Mutations in a minibinder against ribonuclease VapC

A tyrosine lay at the middle of the site examined here on ribonuclease VapC from Actinomycetes, with nonpolar side chains, several arginines and a histidine-bearing loop around it. The binder was an 88-residue helical protein. All structures were computed, and every change in binding reflects how a model judged the predicted interface, not a measurement.

Target sequence: MTTTSIPVAIGDTSGLIAFFNADDKHHAAARATIASIGHLVVSPCILAELDYLLATRKGPHVSNPILGYIASRVASGRWEVPGIGPMLPAVHAVLQDYPGIGLADATNVVLAREFRTNAIVTLDWKHFRMIRPLTPHEAFHMLPGD

Starting binder: MLELQDFLDDLLFELIVMAMGYPSDKALVEIVSEFNRKAREKLKKFEEEISKVDDPEERKRLIEEFKKELKKLEEEYIKKLKERKKKR

In silico complex, binder last:
């Protein structure tokens, strides 16, 4: 894909599981979505959760090739796994505003602001509808299929 | 070259997805890793060679030939994955 329709998006666990798991009924849509994204941002929280869930479902041996793929995408600038330490005060504020969400979700909210996007690759569409972006956008743009 | 890295990553991704269809098989992971190592080595050598080529049409032709070489390598490793899956 040389043309992108979404310059930057934040990767969430459910969307990335669909991307890597051919058995997921949303696999084809997740692949098309990620192919259309110029720069995919994956927090360390999401990376760890993704690895845990895929290794649990498919066996621990899958961690190696999956990380090899992700590292290649990061090396080329197509993906990014940013450090989150400096943004933890903002992440904490989001958790205080939305006490029912988890650390990974709150981190994604802050990353969306930091990368000036409302696009999130997720299948948890109802979950992110309840959270207001920190950018001027009225709502998050959930991909695929929002 | 970003275009070739994207192309190679797409080929690698297809092998990863195929291998993940069979849980708990370390041999399938080793097959995918070997493809990746060999393909990266070929890409590095190609990037060195094409850096010496100035003619835009010749560069374009060489890139298309290299993509075909990578697809042929992927097809060899697809066969290796299919053969390993049959033993299961």
């Amino acid at each position: 894909m040389t043309t992108t329709s979404i310059p930057v998006a934040i990767g969430d666990t459910s969307g990335l599981i669909a991307f890597f798991n051919a058995d997921d009924k949303h696999h084809a849509a997740a692949r098309a979505t990620i192919a259309s994204i110029g720069h995919l941002v994956v927090s360390p929280c999401i990376l760890a959760e993704l690895d845990y869930l895929l290794a649990t479902r498919k066996g621990p041996h899958v961690s190696n090739p999956i990380l090899g793929y992700i590292a290649s995408r990061v090396a080329s600038g197509r993906w990014e796994v940013p450090g989150i330490g400096p943004m933890l005060p903002a992440v904490h504020a989001v958790l205080q505003d939305y006490p029912g969400i988890g650390l990974a979700d709150a981190t994604n909210v802050v990353l969306a602001r930091e990368f000036r996007t409302n696009a999130i690759v997720t299948l948890d569409w109802k979950h992110f509808r309840m959270i207001r972006p920190l950018t001027p956008h009225e709502a998050f743009h959930m991909l695929p299929g929002d | 070259m970003l275009e070739l890295q994207d192309f190679l990553d797409d080929l690698l991704f297809e092998l990863i997805v195929m291998a993940m269809g069979y849980p708990s098989d370390k041999a399938l992971v080793e097959i995918v890793s070997e493809f990746n190592r060999k393909a990266r080595e070929k890409l590095k050598k190609f990037e060195e060679e094409i850096s010496k080529v100035d003619d835009p049409e010749e560069r374009k032709r060489l890139i298309e030939e290299f993509k075909k070489e990578l697809k042929k390598l992927e097809e060899e490793y697809i066969k290796k994955l299919k053969e390993r899956k049959k033993k299961r």

Each trial altered the incumbent, meaning the best design so far, and was compared with it. All mutations were in the binder.

Trial 1 put tyrosine in place of Leu2, isoleucine in place of Asp9 and asparagine in place of Ser24. Leu2 had rested on target Arg78, Asp9 had bonded to target Ser72 and Arg73, and Ser24 had shared a backbone hydrogen bond with target Lys58. The variant was predicted to bind more loosely. Asn24 kept its backbone bond and Tyr2 moved to target Ser76. Ile9 lost both polar interactions, a plausible cost, although binder Asp10 took up a salt bridge to Arg73.

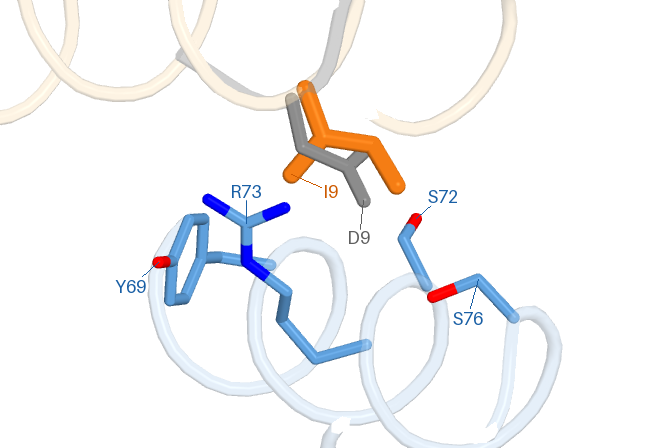
Isoleucine in place of Asp9 near target Tyr69, Ser72, Arg73 and Ser76, with the old side chain gray, the new one orange and target residues blue. Each close-up shows one of several predicted models, with close polar atoms joined by dashes; some don't hold up in repeat predictions, and the text doesn't count them.

Trial 2 put proline in place of Leu2, glutamine in place of Asp6 and asparagine in place of Asp25. Leu2 had met target Arg78, Asp6 had formed salt bridges with target Arg73 and Arg78, and Asp25 had grazed target His61. Predicted binding fell sharply, and the binder could not be placed reliably. Removing a negative charge between arginines may have contributed.

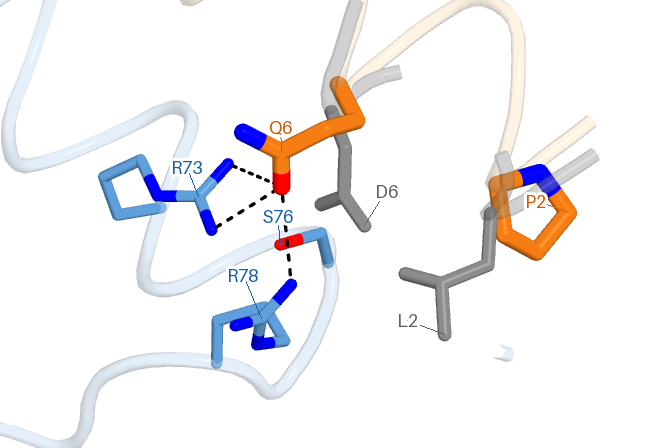
Glutamine in place of Asp6 and proline in place of Leu2, with target Arg73, Ser76 and Arg78.

Trial 3 put tyrosine in place of Leu12, which lay against target Tyr69 from the binder's first helix. Modelled binding surpassed that of the incumbent, and the mutation was carried forward. Tyr12 covered target Pro65, Gly68 and Tyr69 and hydrogen-bonded to the Pro65 backbone. Glycine leaves a helix surface open, which probably suited a broad, flat ring.

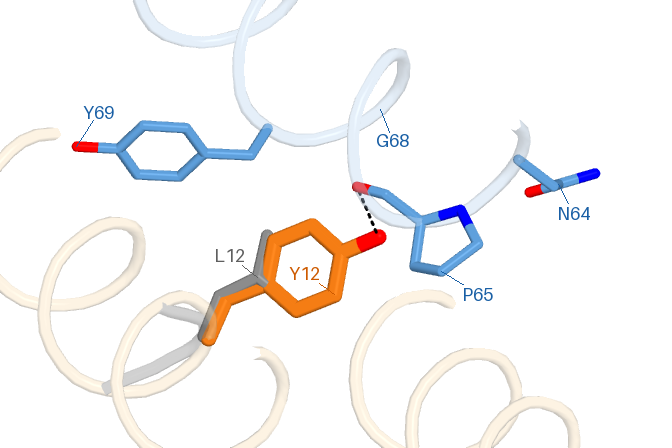
Tyrosine in place of Leu12, with target Asn64, Pro65, Gly68 and Tyr69.

Trial 4 put tryptophan in place of Tyr12, arginine in place of Glu14 and lysine in place of Met20. Tyr12 had covered the Pro65 patch, Glu14 had paired with target Arg31, and Met20 had lain among target Lys58, Val62 and Ile66. The prediction was a large loss of affinity, with no dependable binding geometry. New positive charges near Arg31 and Lys58 could have been repelled, but the larger ring was not tested separately.

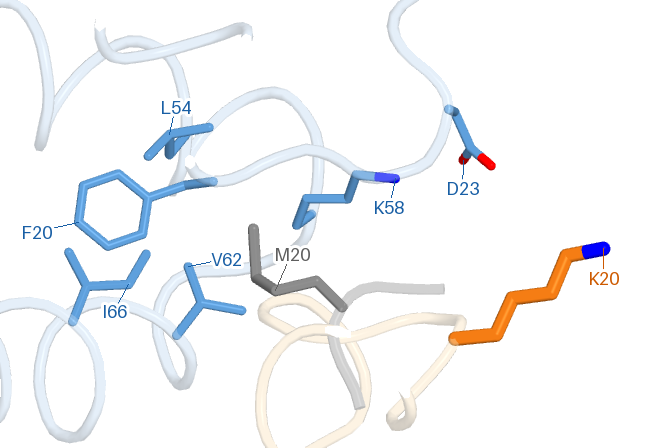
Lysine in place of Met20, laid onto the earlier design's pose, with target Phe20, Asp23, Leu54, Lys58, Val62 and Ile66.

Trial 5 put glutamine in place of Asn36, a second-helix residue without steady target contact. The variant was expected to grip just as firmly as the incumbent and was not kept. The longer amide reached the backbone of target Gly68. Binder Gln5 gained a hydrogen bond to target Ser72 while binder Arg40 lost one, with no evident net benefit.

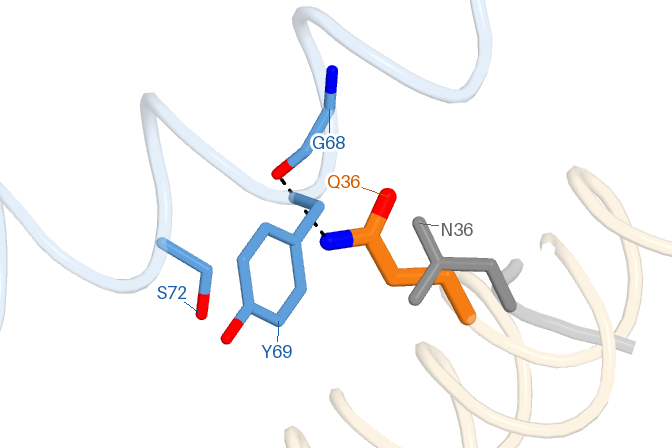
Glutamine in place of Asn36, with target Gly68, Tyr69 and Ser72.

Trial 6 put phenylalanine in place of Tyr12, whose hydroxyl could account for the bond to target Pro65. Computed binding was indistinguishable from that of the incumbent, which stayed. Phe12 covered the same surface without the hydrogen bond, suggesting that the ring supplied most of the gain in trial 3.

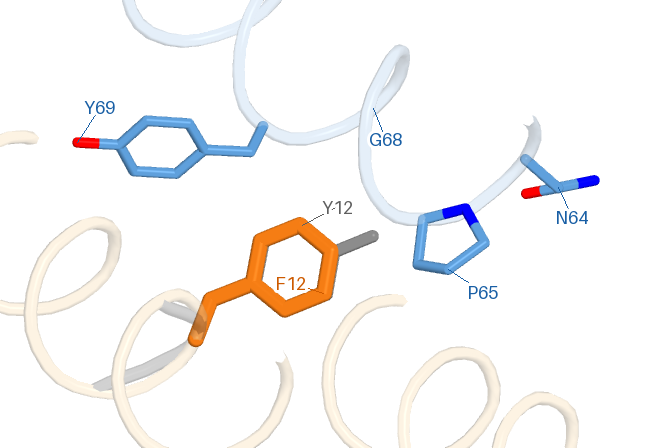
Phenylalanine in place of Tyr12, with target Asn64, Pro65, Gly68 and Tyr69.

Trial 7 put isoleucine in place of Val29, which touched target His61 and Pro65 from the second helix. Predicted affinity was about the same, and valine remained. Ile29 met the same residues, so its extra carbon apparently added little.

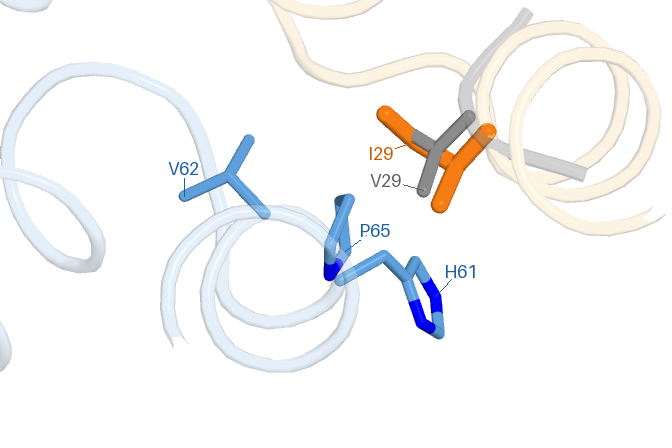
Isoleucine in place of Val29, with target His61, Val62 and Pro65.

Trial 8 put leucine in place of Met20, which contacted target Lys58, Val62 and Ile66. Modelled binding stayed level, and methionine remained. Leu20 lay against target Phe20, Val62 and Ile66 and kept a backbone bond to Lys58. This largely nonpolar pocket seemed to accept either hydrophobic shape.

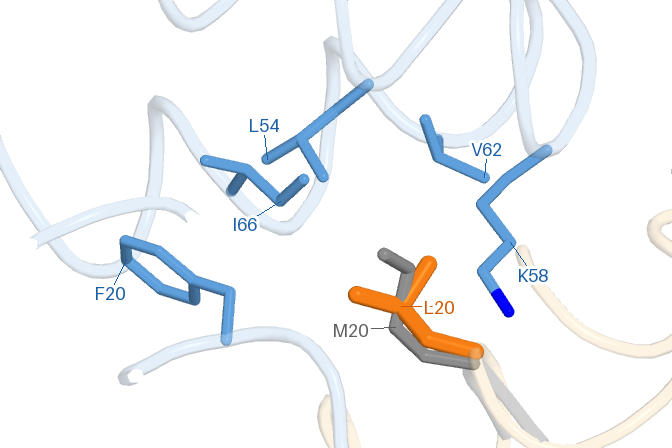
Leucine in place of Met20, with target Phe20, Leu54, Lys58, Val62 and Ile66.

Trial 9 put phenylalanine in place of Leu2, serine in place of Asp9 and asparagine in place of Asp25. The old residues had met target Arg78, Ser72 with Arg73, and, faintly, His61, respectively. Predicted binding trailed that of the incumbent. Ser9 preserved the hydrogen bond but not the salt bridge, which again passed to binder Asp10. Phe2 shifted to target Ser76, and Asn25 remained marginal. As in trial 1, either the ring or the missing charge could have been responsible.

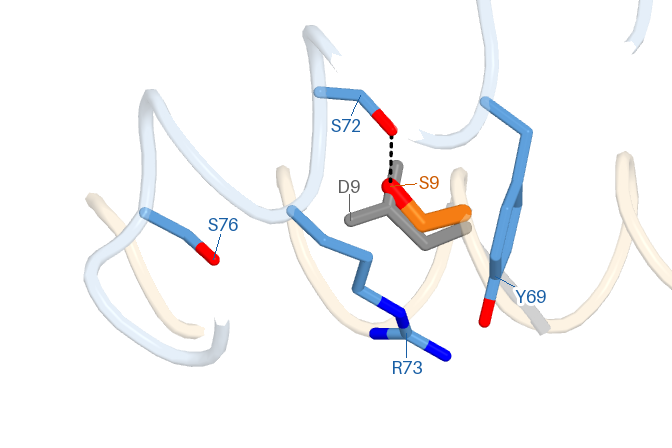
Serine in place of Asp9, with target Tyr69, Ser72, Arg73 and Ser76.

Trial 10 put aspartate in place of Ser24, glycine in place of Val29 and glutamine in place of Asn36. Ser24, in the binder's connecting loop, had bonded to the backbone of target Lys58, Val29 had touched target His61 and Pro65, and Asn36 had lacked a steady partner. The prediction was a gain of affinity, and all three were carried forward. Asp24 lay along target Gly59 and Pro60 and hydrogen-bonded to His61, as did the backbone of binder Ala19. Gly29 made little contact, perhaps leaving room for the target loop. Gln36 again reached target Gly68 but had been neutral alone, so the gain probably needed at least one of the other mutations.

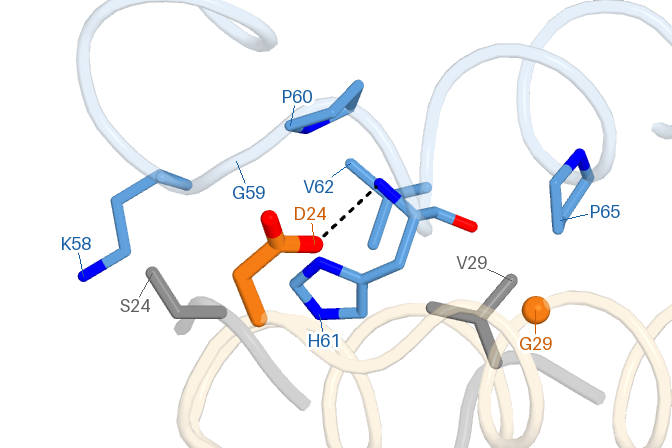
Aspartate in place of Ser24 and glycine in place of Val29, with target Lys58, Gly59, Pro60, His61, Val62 and Pro65.

Trial 11 put lysine in place of Tyr12, aspartate in place of Met20 and phenylalanine in place of Asp24. Tyr12 had covered the Pro65 patch, Met20 had filled the pocket including target Phe20, Leu54 and Val62, and Asp24 had bonded to target His61. The variant was expected to grip far less firmly, and its position on the target was uncertain. Charges at hydrophobic positions and a ring at a polar one were all plausible mismatches.

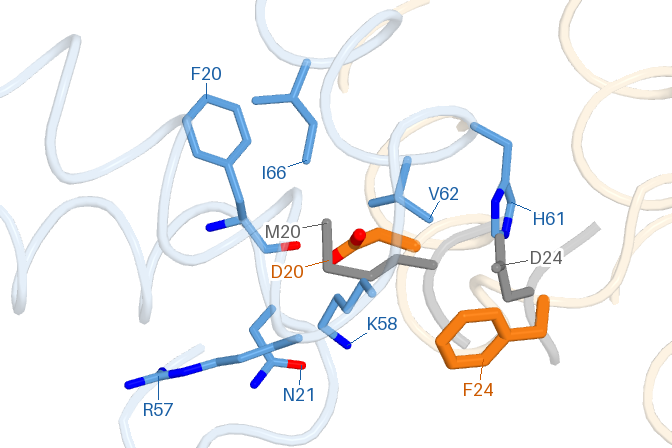
Aspartate in place of Met20 and phenylalanine in place of Asp24, with target Phe20, Asn21, Arg57, Lys58, His61, Val62 and Ile66.

Trial 12 put valine in place of Tyr12, tryptophan in place of Phe13 and glutamate in place of Met20. Tyr12 and Met20 had occupied their nonpolar sites, and Phe13 had sat among target Phe19, Phe20, Arg31 and Tyr69. Computed binding was far inferior. Val12 only brushed Tyr69, whereas Trp13 kept the old contacts and added others. Glu20 left the pocket and approached the like charge of target Asp23. Lost hydrophobic coverage and repulsion were likely causes.

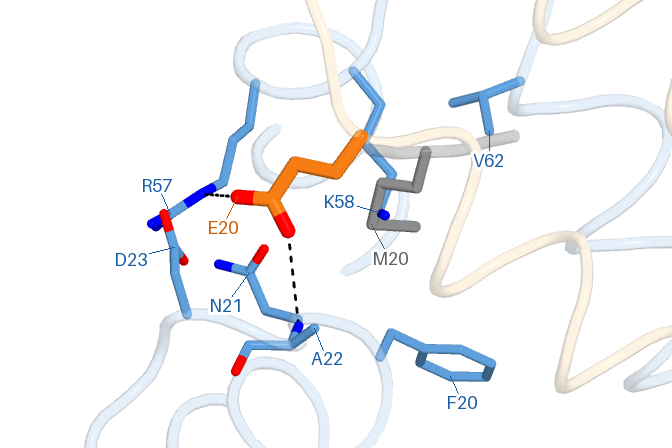
Glutamate in place of Met20, with target Phe20, Asn21, Ala22, Asp23, Arg57, Lys58 and Val62.

Trial 13 put glutamine in place of Gly21, methionine in place of Tyr22 and valine in place of Leu28. Gly21 had made no steady contact, Tyr22 had grazed target His61, and Leu28 had rested against it. The variant was predicted to bind more tightly and became the incumbent. Gln21, at the end of the first helix, touched target Ala22 and hydrogen-bonded to target Asp23. The Met22 backbone bonded to His61 and Val28 stayed against it, although binder Asp24 lost its bond to the His61 backbone. The new polar contacts may have helped, but no mutation was isolated.

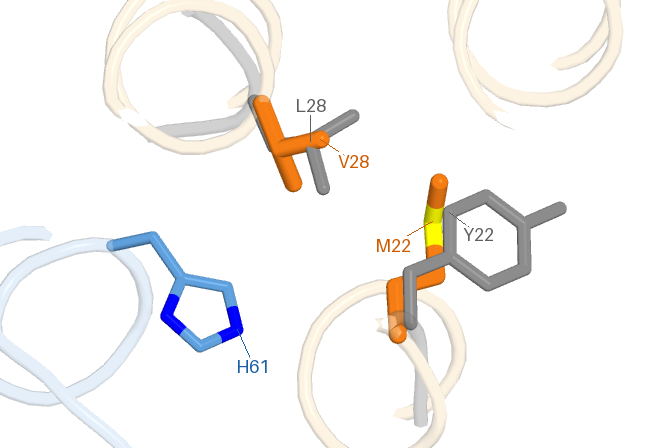
Valine in place of Leu28 and methionine in place of Tyr22, with target His61.

Trial 14 put leucine in place of Val17, glycine in place of Ala19 and alanine in place of Arg40. Val17 had skimmed target Phe20, Ala22 and His27, the Ala19 backbone had bonded to target His61, and Arg40 had skimmed target Gly68 and Ser72. Predicted binding went down. Leu17 made fuller contact and Gly19 kept its bond, but Ala40 had no steady partner and binder Met22 lost its bond to His61. Glycine may have loosened the end of the helix.

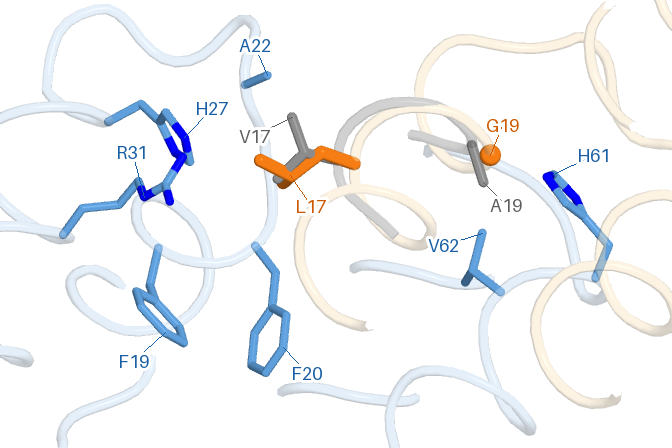
Leucine in place of Val17 and glycine in place of Ala19, with target Phe19, Phe20, Ala22, His27, Arg31, His61 and Val62.

Trial 15 put glutamate in place of Asp9, tyrosine in place of Glu14 and leucine in place of Gln21. The old residues had bonded to target Ser72 with Arg73, to Arg31 and to Asp23, respectively. Modelled binding fell far behind the incumbent's. Glu9 kept Ser72 but ceded Arg73 to binder Asp10, Tyr14 found no steady partner, and Leu21 retained only target Ala22. The combined loss of polar pairings was a likely reason.

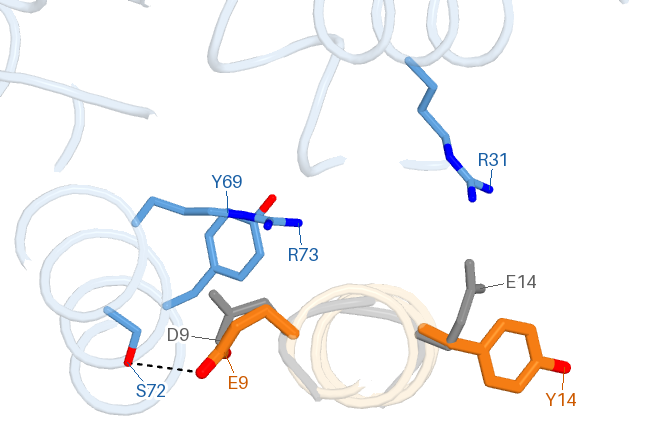
Glutamate in place of Asp9 and tyrosine in place of Glu14, with target Arg31, Tyr69, Ser72 and Arg73.

Trial 16 put tyrosine in place of Leu2, isoleucine in place of Val17 and aspartate in place of Val32. Leu2 had met target Arg78, Val17 had made only glancing contacts, and Val32 had lain against target Pro65. A large loss of affinity was predicted. Tyr2 again moved to target Ser76, and Ile17 stayed marginal. Asp32 set a charge against nonpolar Pro65, which may explain why binder Tyr12 no longer lay against that proline and Gln36 lost its bond to target Gly68.

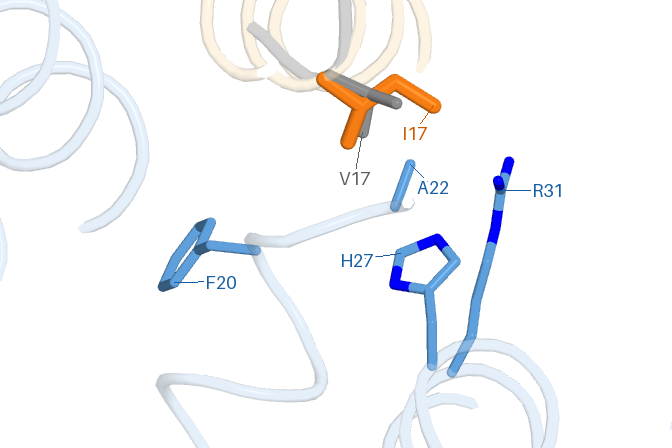
Isoleucine in place of Val17, with target Phe20, Ala22, His27 and Arg31.

Trial 17 put arginine in place of Tyr12, methionine in place of Ile16 and leucine in place of Gln21. Tyr12 and Ile16 had both contacted target Pro65 and Tyr69, and Gln21 had bonded to target Asp23. The expected grip was much weaker. Neither Arg12 nor Met16 covered Pro65, Leu21 lost the hydrogen bond, and binder Ala19 and Met22 released target His61. Uncovering the proline may have unsettled the neighboring loop contacts.

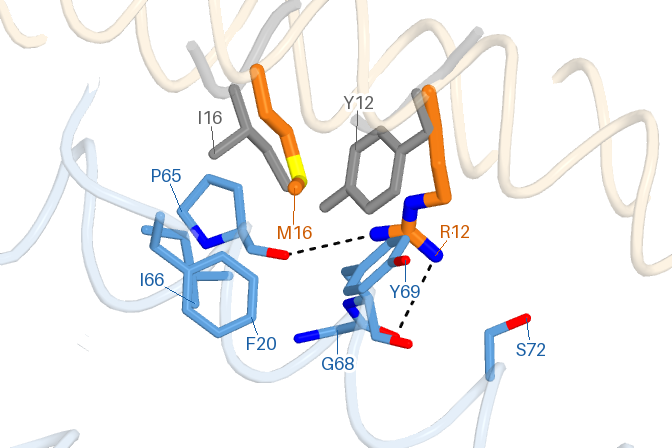
Methionine in place of Ile16 and arginine in place of Tyr12, with target Phe20, Pro65, Ile66, Gly68, Tyr69 and Ser72.

Trial 18 put phenylalanine in place of Leu2, glutamate in place of Gln5 and valine in place of Ile16. Leu2 had touched target Arg78, Gln5 had bonded to target Ser72, and Ile16 had spanned target Pro65, Ile66 and Tyr69. Computed binding was inferior. Phe2 and Glu5 made only faint contact, and Val16 exchanged Tyr69 for target Phe20. Any of these changes could have contributed.

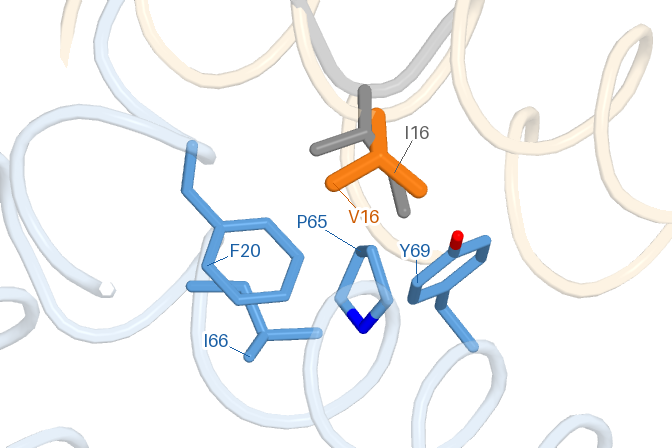
Valine in place of Ile16, with target Phe20, Pro65, Ile66 and Tyr69.

Trial 19 put tryptophan in place of Phe13, which sat among target Phe19, Phe20, Arg31 and Tyr69. Predicted affinity was essentially unchanged, and phenylalanine stayed. Trp13 added target His27 and a hydrogen bond to the Phe19 backbone, perhaps offset by loss of the salt bridge from binder Glu14 to Arg31. This suggested that the other mutations had caused the loss in trial 12.

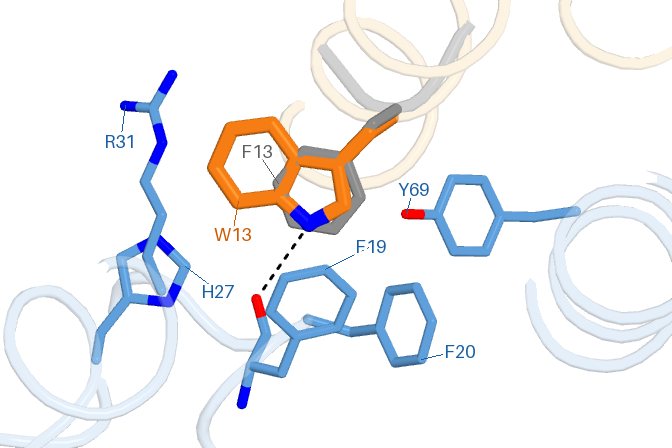
Tryptophan in place of Phe13, with target Phe19, Phe20, His27, Arg31 and Tyr69.

The best design was that of trial 13, carrying Tyr12, Gln21, Met22, Asp24, Val28, Gly29 and Gln36. Its interface was modelled with confidence, and its predicted binding was far better than that of the starting binder.

Final binder: MLELQDFLDDLYFELIVMAMQMPDDKAVGEIVSEFQRKAREKLKKFEEEISKVDDPEERKRLIEEFKKELKKLEEEYIKKLKERKKKR

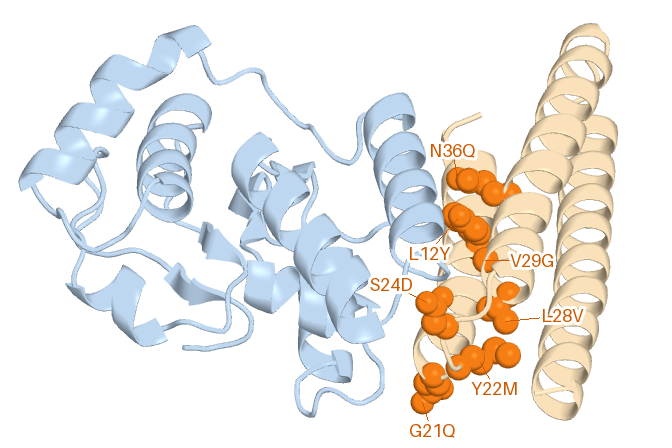
The whole final complex, with the target pale blue, the binder pale orange and side chains that differ from the start as orange spheres.

The predictions favored a hydrophobic center on the binder: tyrosine or phenylalanine at 12 over target Pro65 and Tyr69, phenylalanine or tryptophan at 13 against target Phe19 and Phe20, and methionine or leucine at 20 near target Val62. Ile16 and Val32 completed the cover of Pro65. Around this center, on evidence from grouped mutations, they favored Asp6, Asp9 and Glu14 facing the target's arginines, Gln21 reaching target Asp23, and Asp24 with nearby backbone groups holding target His61, alongside small residues at 28 and 29. Features to avoid, each seen only in combination with other mutations, were charges at 12, 20 or 32, rings at 2, and loss of the salt bridges made by Asp6, Asp9 and Glu14.